A minibinder against L-threonylcarbamoyladenylate synthase

The binder covers a surface made of a helix and neighboring loops, where exposed hydrophobic side chains lie among several arginines. The target is L-threonylcarbamoyladenylate synthase from a Thermoproteota archaeon, possibly just one domain of it, and the binder is a helical protein of 93 residues. All structures and binding outcomes here come from computation, not measurement.

Target sequence: MRVVRVDYDKPDIRAIEKAVEVLKLGGLVIYPTDTAYALGADAFNTRAVLDVYAVKRRPLNKYLTVTVSNMKMAEDYAIVTDVARVIMEKFMPGPLTVILPKRRSIPSVVNPRGIGVRIPGCKVALELAEKLGRPVVATSANITGMPPPYSALEAYRQLGSLVHLVLDAGQLPIRKPSTIIDVTGATPVLVREGPIPFSEVLREVRDALARH

Starting binder: DDEFIDLIRQLPKIFPNLGPDDRKFTSAFDKFIEAVDDVINHGSSRGFDDDLVELVEAADEYFDETDVDDEDIDDFFHLALALYLRFYRRRNR

Predicted structure:
């Protein structure tokens, strides 16, 4: 397992490239986000995705989210409805995950029904997905039932022997996990409230509909 | 290994009868069944996870090309994860 230090705001491209090489080989990477440190894998590598479940001891009925680098990548892999677009454009990049219908064949081991998509407010995470050229698995870098890690040391303590590389961006501000909203149906459904209140999401949707 | 056998018995229930046109998936399935036989009859899990991963990938392509019920797709991937977790712990002990 390797630790590569990276500046949170201005990540060195060489550090990002090392992590991308690990992902391309089916390895697991711990990387910073605008919430906790996340455990990442190439979403198109079946073994790597299965390893994420195994490493975390994640329940089989809990599907994974992906990091995408921008709206174009989101649209490449998911159906971004008008409602979803309003929400994503207002609150992303940021600590929000939206569940969307799949557009492309995202491997079903990630999520067999749809896709949880996030554009995190963290340049390291965005560049990782950008340089990989496809979605990176995004789940907190903790063993299930343990606290999400906000430092590379804490992530090491939980998963260090089970992953191939850690991008160490230092101590992250402690905050709630991302808000998760299901937008696969006609109206948004709250799955988990995090730093973005559901009431603000509903207000933005209603305001956008009023403009039409 | 009653739990393992119970998991394996669920596989035929998830897949409709395969026709000749599904040769890639059928080949991956047959290879995986041979790996299951090695576990049951020879106590060998060598290569089991490789064959399982290959089956998962072939199934994903099969599901993309057919109108398999979403519930059956869910059941397959939950089963595949359960099997993978079972042998992941054995490999890392």
């Amino acid at each position: 397992m390797r630790v590569v230090r990276v500046d949170y705001d201005k990540p060195d491209i060489r550090a990002i490239e090392k992590a991308v090489e690990v992902l391309k080989l089916g390895g697991l990477v711990i990387y910073p986000t605008d919430t906790a440190y996340a455990l990442g894998a190439d979403a198109f590598n079946t073994r790597a995705v299965l390893d994420v479940y195994a490493v975390k001891r994640r329940p089989l009925n809990k599907y994974l989210t992906v990091t995408v680098s921008n709206m174009k990548m989101a649209e490449d892999y998911a159906i971004v409805t008008d409602v979803a677009r309003v929400i994503m454009e207002k609150f992303m990049p940021g600590p929000l995950t939206v569940i969307l219908p799949k557009r492309r064949s995202i491997p079903s081991v990630v999520n067999p029904r749809g896709i949880g998509v996030r554009i995190p407010g963290c340049k390291v995470a965005l560049e990782l997905a950008e340089k990989l050229g496809r979605p990176v698995v995004a789940t907190s870098a903790n063993i299930t039932g343990m606290p999400p890690p906000y430092s590379a040391l804490e992530a090491y303590r939980q998963l260090g022997s089970l992953v191939h590389l850690v991008l160490d961006a230092g101590q992250l501000p402690i905050r709630k996990p991302s808000t998760i909203i299901d937008v696969t149906g006609a109206t948004p459904v709250l799955v988990r409230e995090g730093p973005i209140p559901f009431s603000e999401v509903l207000r933005e949707v209603r305001d956008a509909l009023a403009r039409h | 290994d009653d739990e393992f056998i119970d998991l394996i018995r669920q596989l035929p229930k998830i897949f409709p009868n395969l026709g000749p046109d599904d040769r890639k998936f059928t080949s991956a399935f047959d290879k995986f069944i041979e790996a299951v036989d090695d576990v049951i009859n020879h106590g060998s899990s060598r290569g089991f996870d490789d064959d399982l991963v290959e089956l998962v990938e072939a199934a994903d392509e099969y599901f993309d090309e057919t109108d398999v019920d979403d519930e059956d797709i869910d059941d397959f991937f939950h089963l595949a994860l359960a099997l993978y977790l079972r042998f992941y712990r054995r490999r890392n002990r």

The binder's third helix lies against target Thr46, Arg47 and Ser108, while its fourth runs across target Leu50, Tyr53, Ala54, Leu60 and Tyr63. Mutations are always in the binder. Each candidate is made from and compared with the current lead, initially the starting design.

The first candidate is Asp49→Glu/Val56→Glu/Arg91→Ala. Asp49 forms a salt bridge with target Arg47, Val56 rests on target Thr46, and Arg91 sits near the like charge of Arg47. The combination is computed to be strongly unfavorable and is dropped. No reliable bound arrangement emerges. Burying a charge at position 56 may be costly, but the mutations cannot be judged separately.

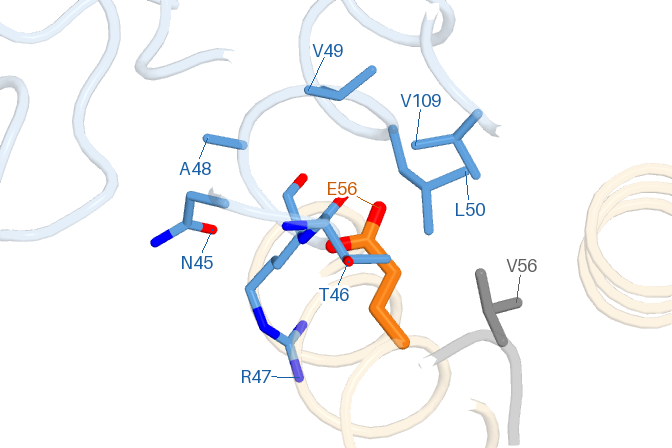
Val56→Glu is laid onto the earlier pose near target Thr46, Arg47 and Val109, with the old side chain gray, the new one orange and target residues blue. These views use one predicted model apiece and draw its polar contacts as dashes; the text goes by what most predictions agree on, which may be fewer bonds.

Leu81→Ile alters a fourth-helix residue nestled against target Leu50, Tyr53 and Leu60. This is computed to be favorable and becomes the current lead. Ile81 keeps Tyr53 and Leu60 but leaves Leu50, while binder Val56 gains target Val109 and binder Tyr84 gains target Ala54. The branch closer to the backbone may let both helices settle more snugly.

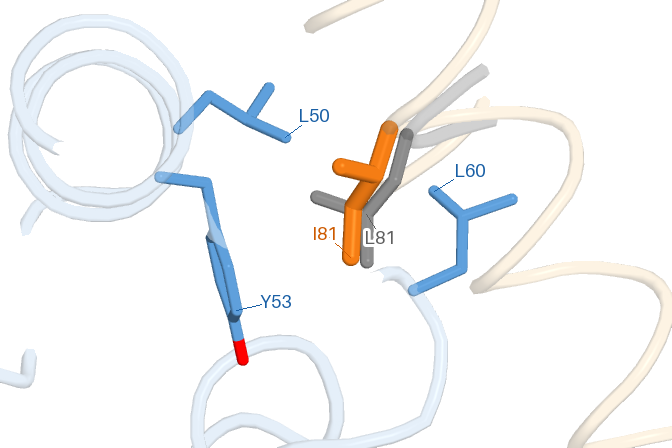
Leu81→Ile is shown with target Leu50, Tyr53 and Leu60.

Val53→Asp/Asp64→Leu changes the third helix, where Val53 lies against target Thr46 and Arg47 and Asp64 only grazes target Arg104. The pair is set aside, being computed to be strongly unfavorable. The binder has no dependable placement. Aspartate might seem to suit a nearby arginine, but could be hard to desolvate in a spot that valine fills by packing. The leucine may also contribute.

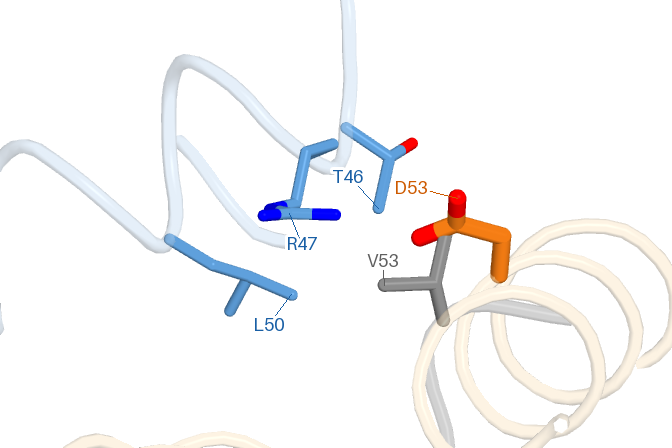
Val53→Asp is shown with target Thr46, Arg47 and Leu50.

Glu57→Lys reverses the charge of a residue that both touches and hydrogen-bonds to target Thr46. The effect is computed to be neutral, and the current lead stands. Lys57 keeps the packing without the hydrogen bond, suggesting that neither that bond nor the negative charge matters much.

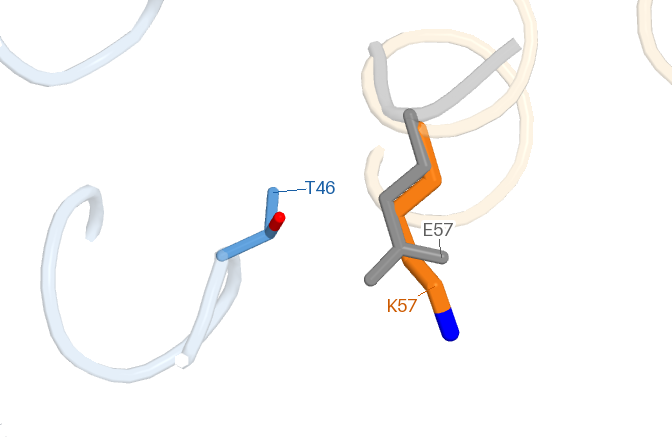
Glu57→Lys is shown beside target Thr46.

In Phe77→Tyr/Phe87→Trp, the first ring covers target Ser108, Val109 and Pro112, and the second has no lasting target contact. Together they are computed to be favorable, and both are carried forward. Tyr77 covers the same residues, Trp87 stays off the target, and binder Arg91 no longer crowds target Arg47. Less repulsion could help, though neither mutation can be credited alone.

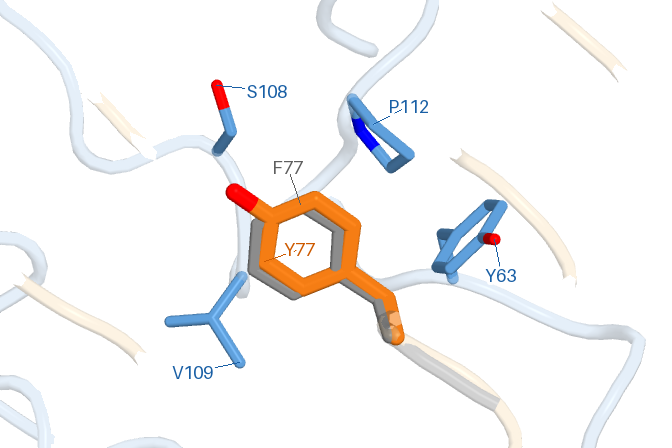
Phe77→Tyr is shown with target Tyr63, Ser108, Val109 and Pro112.

Asp74→Glu lengthens an acid that hydrogen-bonds to target Tyr63 and lies in a salt bridge with target Arg113. It is computed to be neutral and is not kept. Glu74 preserves both interactions and adds packing against Tyr63, so the site apparently accepts either length.

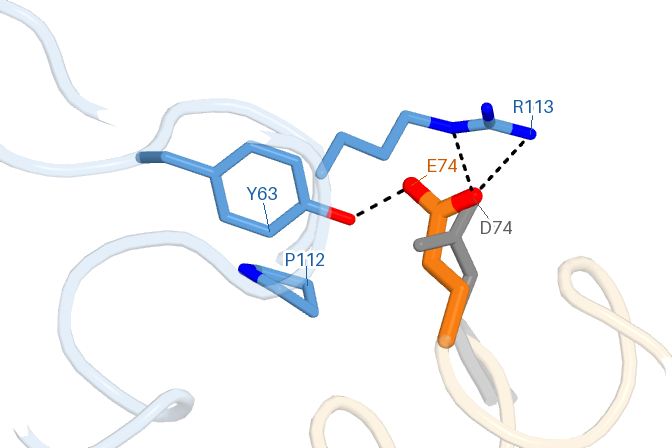
Asp74→Glu is shown with target Tyr63, Pro112 and Arg113.

Asp64→Gln removes the charge from a residue now resting against target Arg104. With the change computed to be neutral, Asp64 stays. Gln64 maintains the contact and hydrogen-bonds to the backbone of Arg104, which suggests that an uncharged polar group serves about as well.

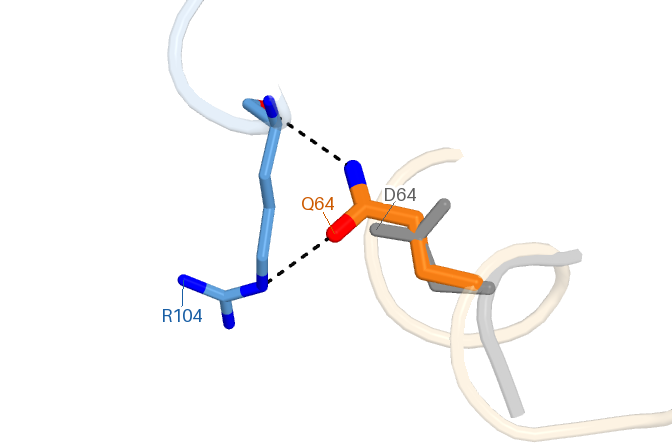
Asp64→Gln is shown beside target Arg104.

Next comes Ser45→Leu/Glu57→Val/His78→Gln. Ser45 is in a loop with no stable target contact, and Glu57 touches and hydrogen-bonds to target Thr46. His78 lies against target Asn61 and Tyr63, hydrogen-bonding to Tyr63 and to the backbone of target Leu60. This set is computed to be favorable and takes over as the current lead. Leu45 remains off the target, while Val57 and Gln78 keep the packing but lose the hydrogen bonds. Binder Ile81 gains target Tyr63, and binder Ala82 leaves target Leu60. Improved nonpolar fit may outweigh the lost bonds, though each mutation's share is unknown.

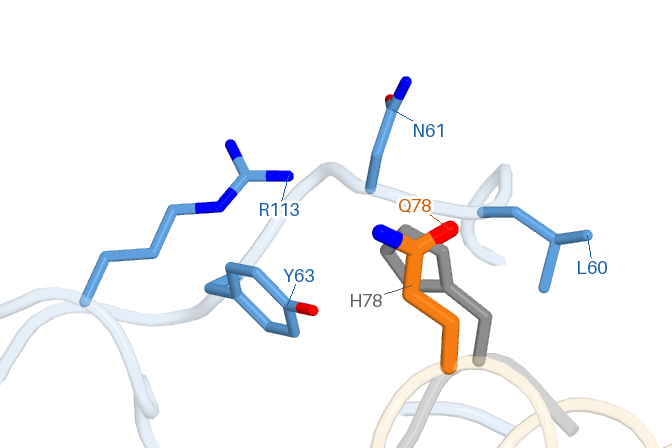
His78→Gln is shown with target Leu60, Asn61, Tyr63 and Arg113.

Asp74→Glu/Leu85→Ile revisits the acid held by target Tyr63 and Arg113 and changes a leucine that skims target Tyr53, Ala54 and Arg58. The result is computed to be neutral, leaving the current lead in place. Glu74 behaves as before, and Ile85 settles onto Tyr53 and Ala54, but binder Ile81 loses Tyr63. These shifts may cancel.

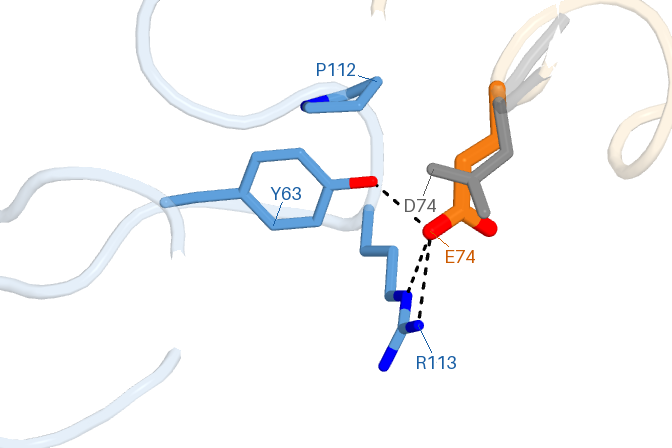
Asp74→Glu is shown with target Tyr63, Pro112 and Arg113.

For Asp64→Leu/Tyr84→Glu, the starting points are an aspartate now salt-bridged to target Arg104 and a tyrosine that spans target Leu50, Asp51 and Ala54, hydrogen-bonding to Asp51. This candidate is computed to be strongly unfavorable and is discarded. Leu64 touches Arg104 without the salt bridge, and Glu84 packs only against Leu50 while bringing its charge close to Asp51. Binder Asp60 loses its bonds to target Ser108, and binder Val56 leaves target Val109. Repulsion and the missing ring are plausible causes, although Leu64 is not cleared.

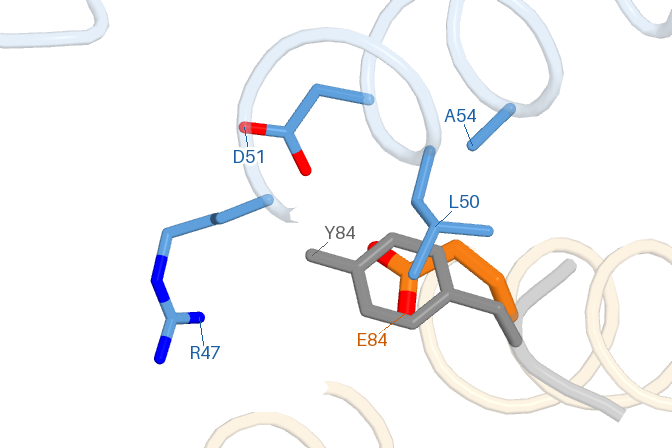
Tyr84→Glu is shown with target Arg47, Leu50, Asp51 and Ala54.

Asp49→Met/Leu85→Phe/Tyr88→Ala replaces a salt-bridge partner of target Arg47, the leucine skimming target Tyr53, Ala54 and Arg58, and a ring resting on Ala54. Computed to be strongly unfavorable, it goes no further. Met49 and Ala88 hardly reach their partners, while Phe85 meets target Ala54 and Arg57. Binder Asp70 gains a salt bridge to target Arg113, but binder Asp74 and Ile81 lose their bond and packing with target Tyr63, and binder Gln78 leaves target Asn61. The new contacts apparently cannot repay such scattered losses.

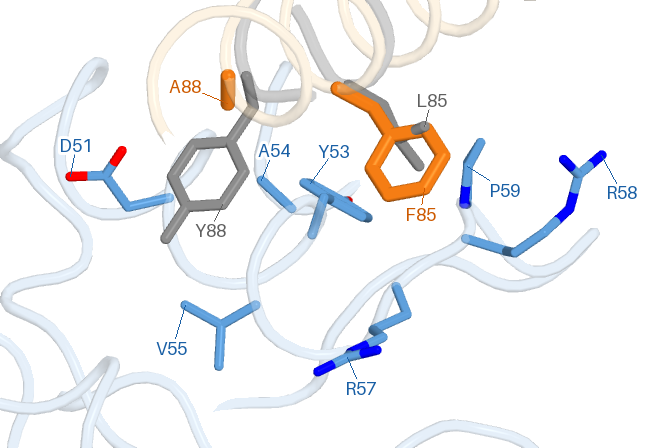
Leu85→Phe/Tyr88→Ala is shown with target Tyr53, Ala54, Arg57 and Arg58.

Glu61→Lys flips a third-helix charge that has no persistent target partner. It is computed to be neutral, so the current lead holds. Lys61 finds no partner either, probably explaining the indifference, and binder Gln78 slips from target Asn61 without evident cost.

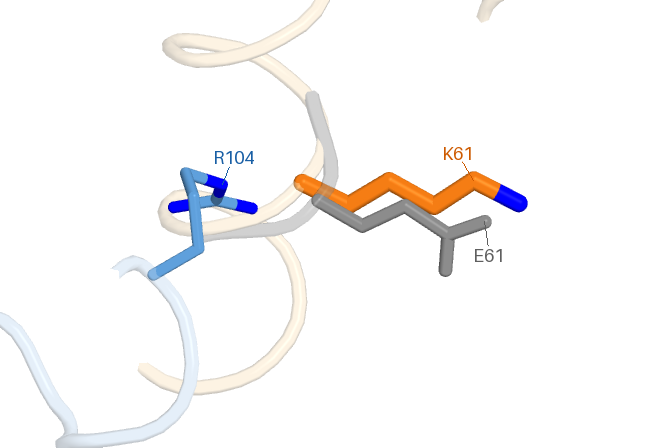
Glu61→Lys is shown near target Arg104.

In Asp60→Glu/Tyr84→Arg, the aspartate hydrogen-bonds to the side chain and backbone of target Ser108, and the tyrosine covers target Leu50, Asp51 and Ala54. The outcome is computed to be strongly unfavorable, and neither mutation is retained. Glu60 keeps the bonds and packs against target Pro107 and Ser108. Arg84 keeps Leu50 and forms a salt bridge with Asp51, but loses Ala54 and approaches target Arg47. Binder Gln78 leaves target Asn61. Since candidates with either charge at position 84 fare poorly, the ring may be what matters, though each carries another mutation.

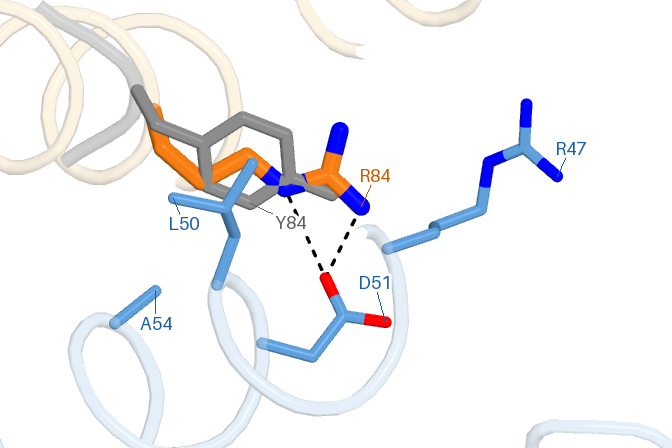
Tyr84→Arg is shown with target Arg47, Leu50, Asp51 and Ala54.

Glu71→Asp shortens a fourth-helix acid with no regular target contact. The exchange is computed to be neutral and is left out. Asp71 forms a salt bridge with target Arg113, binder Asp60 gains target Pro107, and binder Gln78 loses target Asn61. The bridge may add little because binder Asp74 already pairs with that arginine.

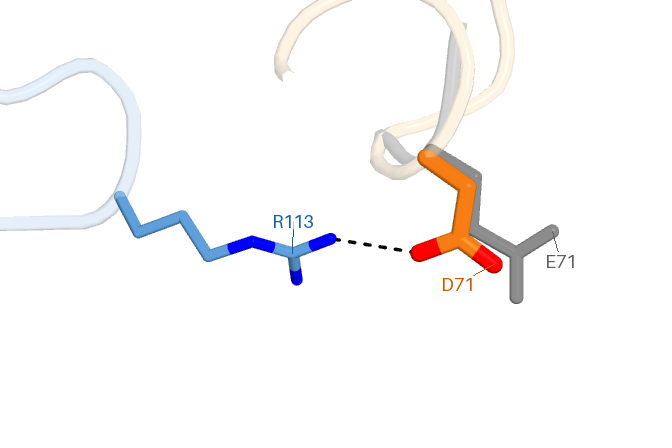
Glu71→Asp is shown beside target Arg113.

Asp2→Glu lies in the first helix, away from the target. This mutation is computed to be neutral and is not adopted. Glu2 is equally remote, and a regained contact between binder Ala82 and target Leu60 brings no evident benefit.

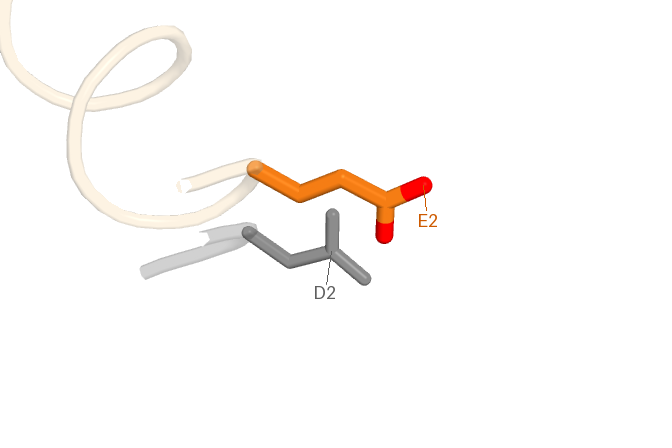
Asp2→Glu is shown with no target residue close enough to draw.

Val53→Ile enlarges the side chain lying against target Thr46 and Arg47. The current lead is unchanged, as the larger residue is computed to be neutral. Ile53 touches the same partners, so the extra carbon seems to fit without adding anything.

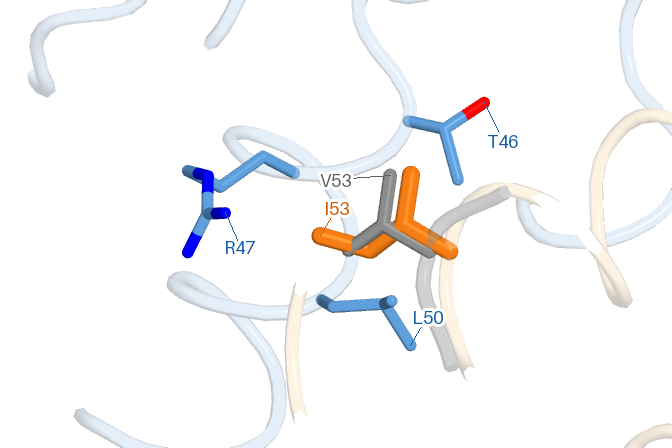
Val53→Ile is shown with target Thr46, Arg47 and Leu50.

Asp49→Met/Asp60→Phe/Ile81→Met replaces the acids bound to target Arg47 and Ser108 and the isoleucine against target Tyr53 and Tyr63. The trio is computed to be strongly unfavorable and is rejected. The binder shifts: Met49 only brushes Arg47, Phe60 lies among target Leu60, Tyr63, Ser108, Val109 and Pro112, and Met81 meets target Tyr53, Ala54 and Leu60. Other contacts form, but binder Val53 and Val56 both leave target Thr46. A bulky ring replacing the Ser108 hydrogen bonds may displace the third helix, though its effect is not isolated.

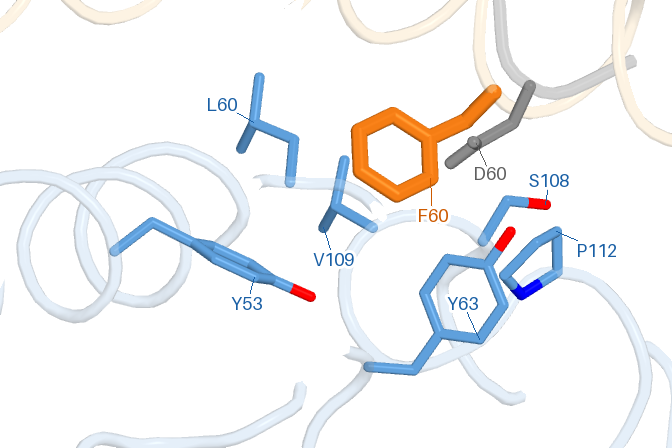
Asp60→Phe is shown with the old binder laid onto the new pose, among target Leu60, Tyr63, Ser108, Val109 and Pro112.

Glu71→Asp/Asn92→His changes a fourth-helix residue and a loop residue, neither steadily touching the target. The pair is computed to be neutral and is not taken up. Asp71 again bridges to target Arg113, seemingly to little effect, and His92 makes no lasting contact.

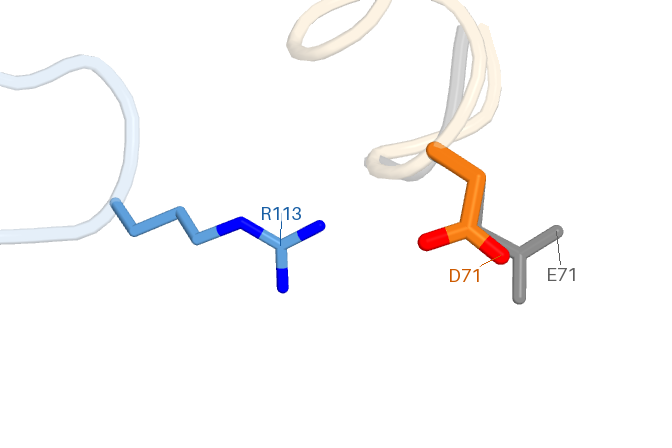
Glu71→Asp is shown next to target Arg113.

The best design overall carries Ser45→Leu/Glu57→Val/Phe77→Tyr/His78→Gln/Leu81→Ile/Phe87→Trp. It is computed to be much more favorable than the start, and its interface is predicted with confidence.

Final binder: DDEFIDLIRQLPKIFPNLGPDDRKFTSAFDKFIEAVDDVINHGSLRGFDDDLVELVVAADEYFDETDVDDEDIDDFYQLAIALYLRWYRRRNR

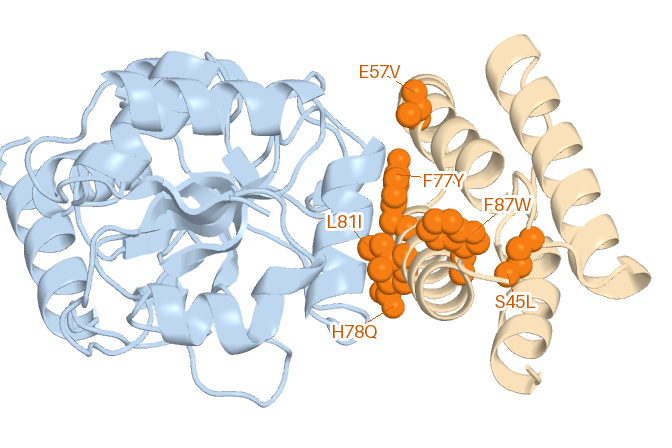
The final complex has the target in pale blue, the binder in pale orange and side chains that differ from the start as orange spheres.

The predictions favor a hydrophobic center built from compact aliphatic residues and aromatic rings. Binder Val53, Val56 and Val57 surround target Thr46, with isoleucine also tolerated at 53. Isoleucine at 81, against target Tyr53 and Tyr63, is the only mutation computed to be favorable on its own. Binder Tyr77 covers target Ser108, Val109 and Pro112, Gln78 lies against target Asn61 and Tyr63, Tyr84 spans target Leu50, Asp51 and Ala54, and Tyr88 rests on Ala54.

Around this center, the favored design places acids: binder Asp49 and Asp50 at target Arg47, Asp60 at target Ser108, Asp64 at target Arg104, and Asp74 at target Tyr63 and Arg113. Glutamine at 64 and glutamate at 74 are predicted to do about as well, and a further salt bridge to Arg113 adds little. The predictions argue against charges at binder positions 53, 56 and 84, hydrophobic replacements for the acids at 49, 60 and 64, and removal of the ring at 88. All these warnings come from combined mutations, so they are less certain for any single position.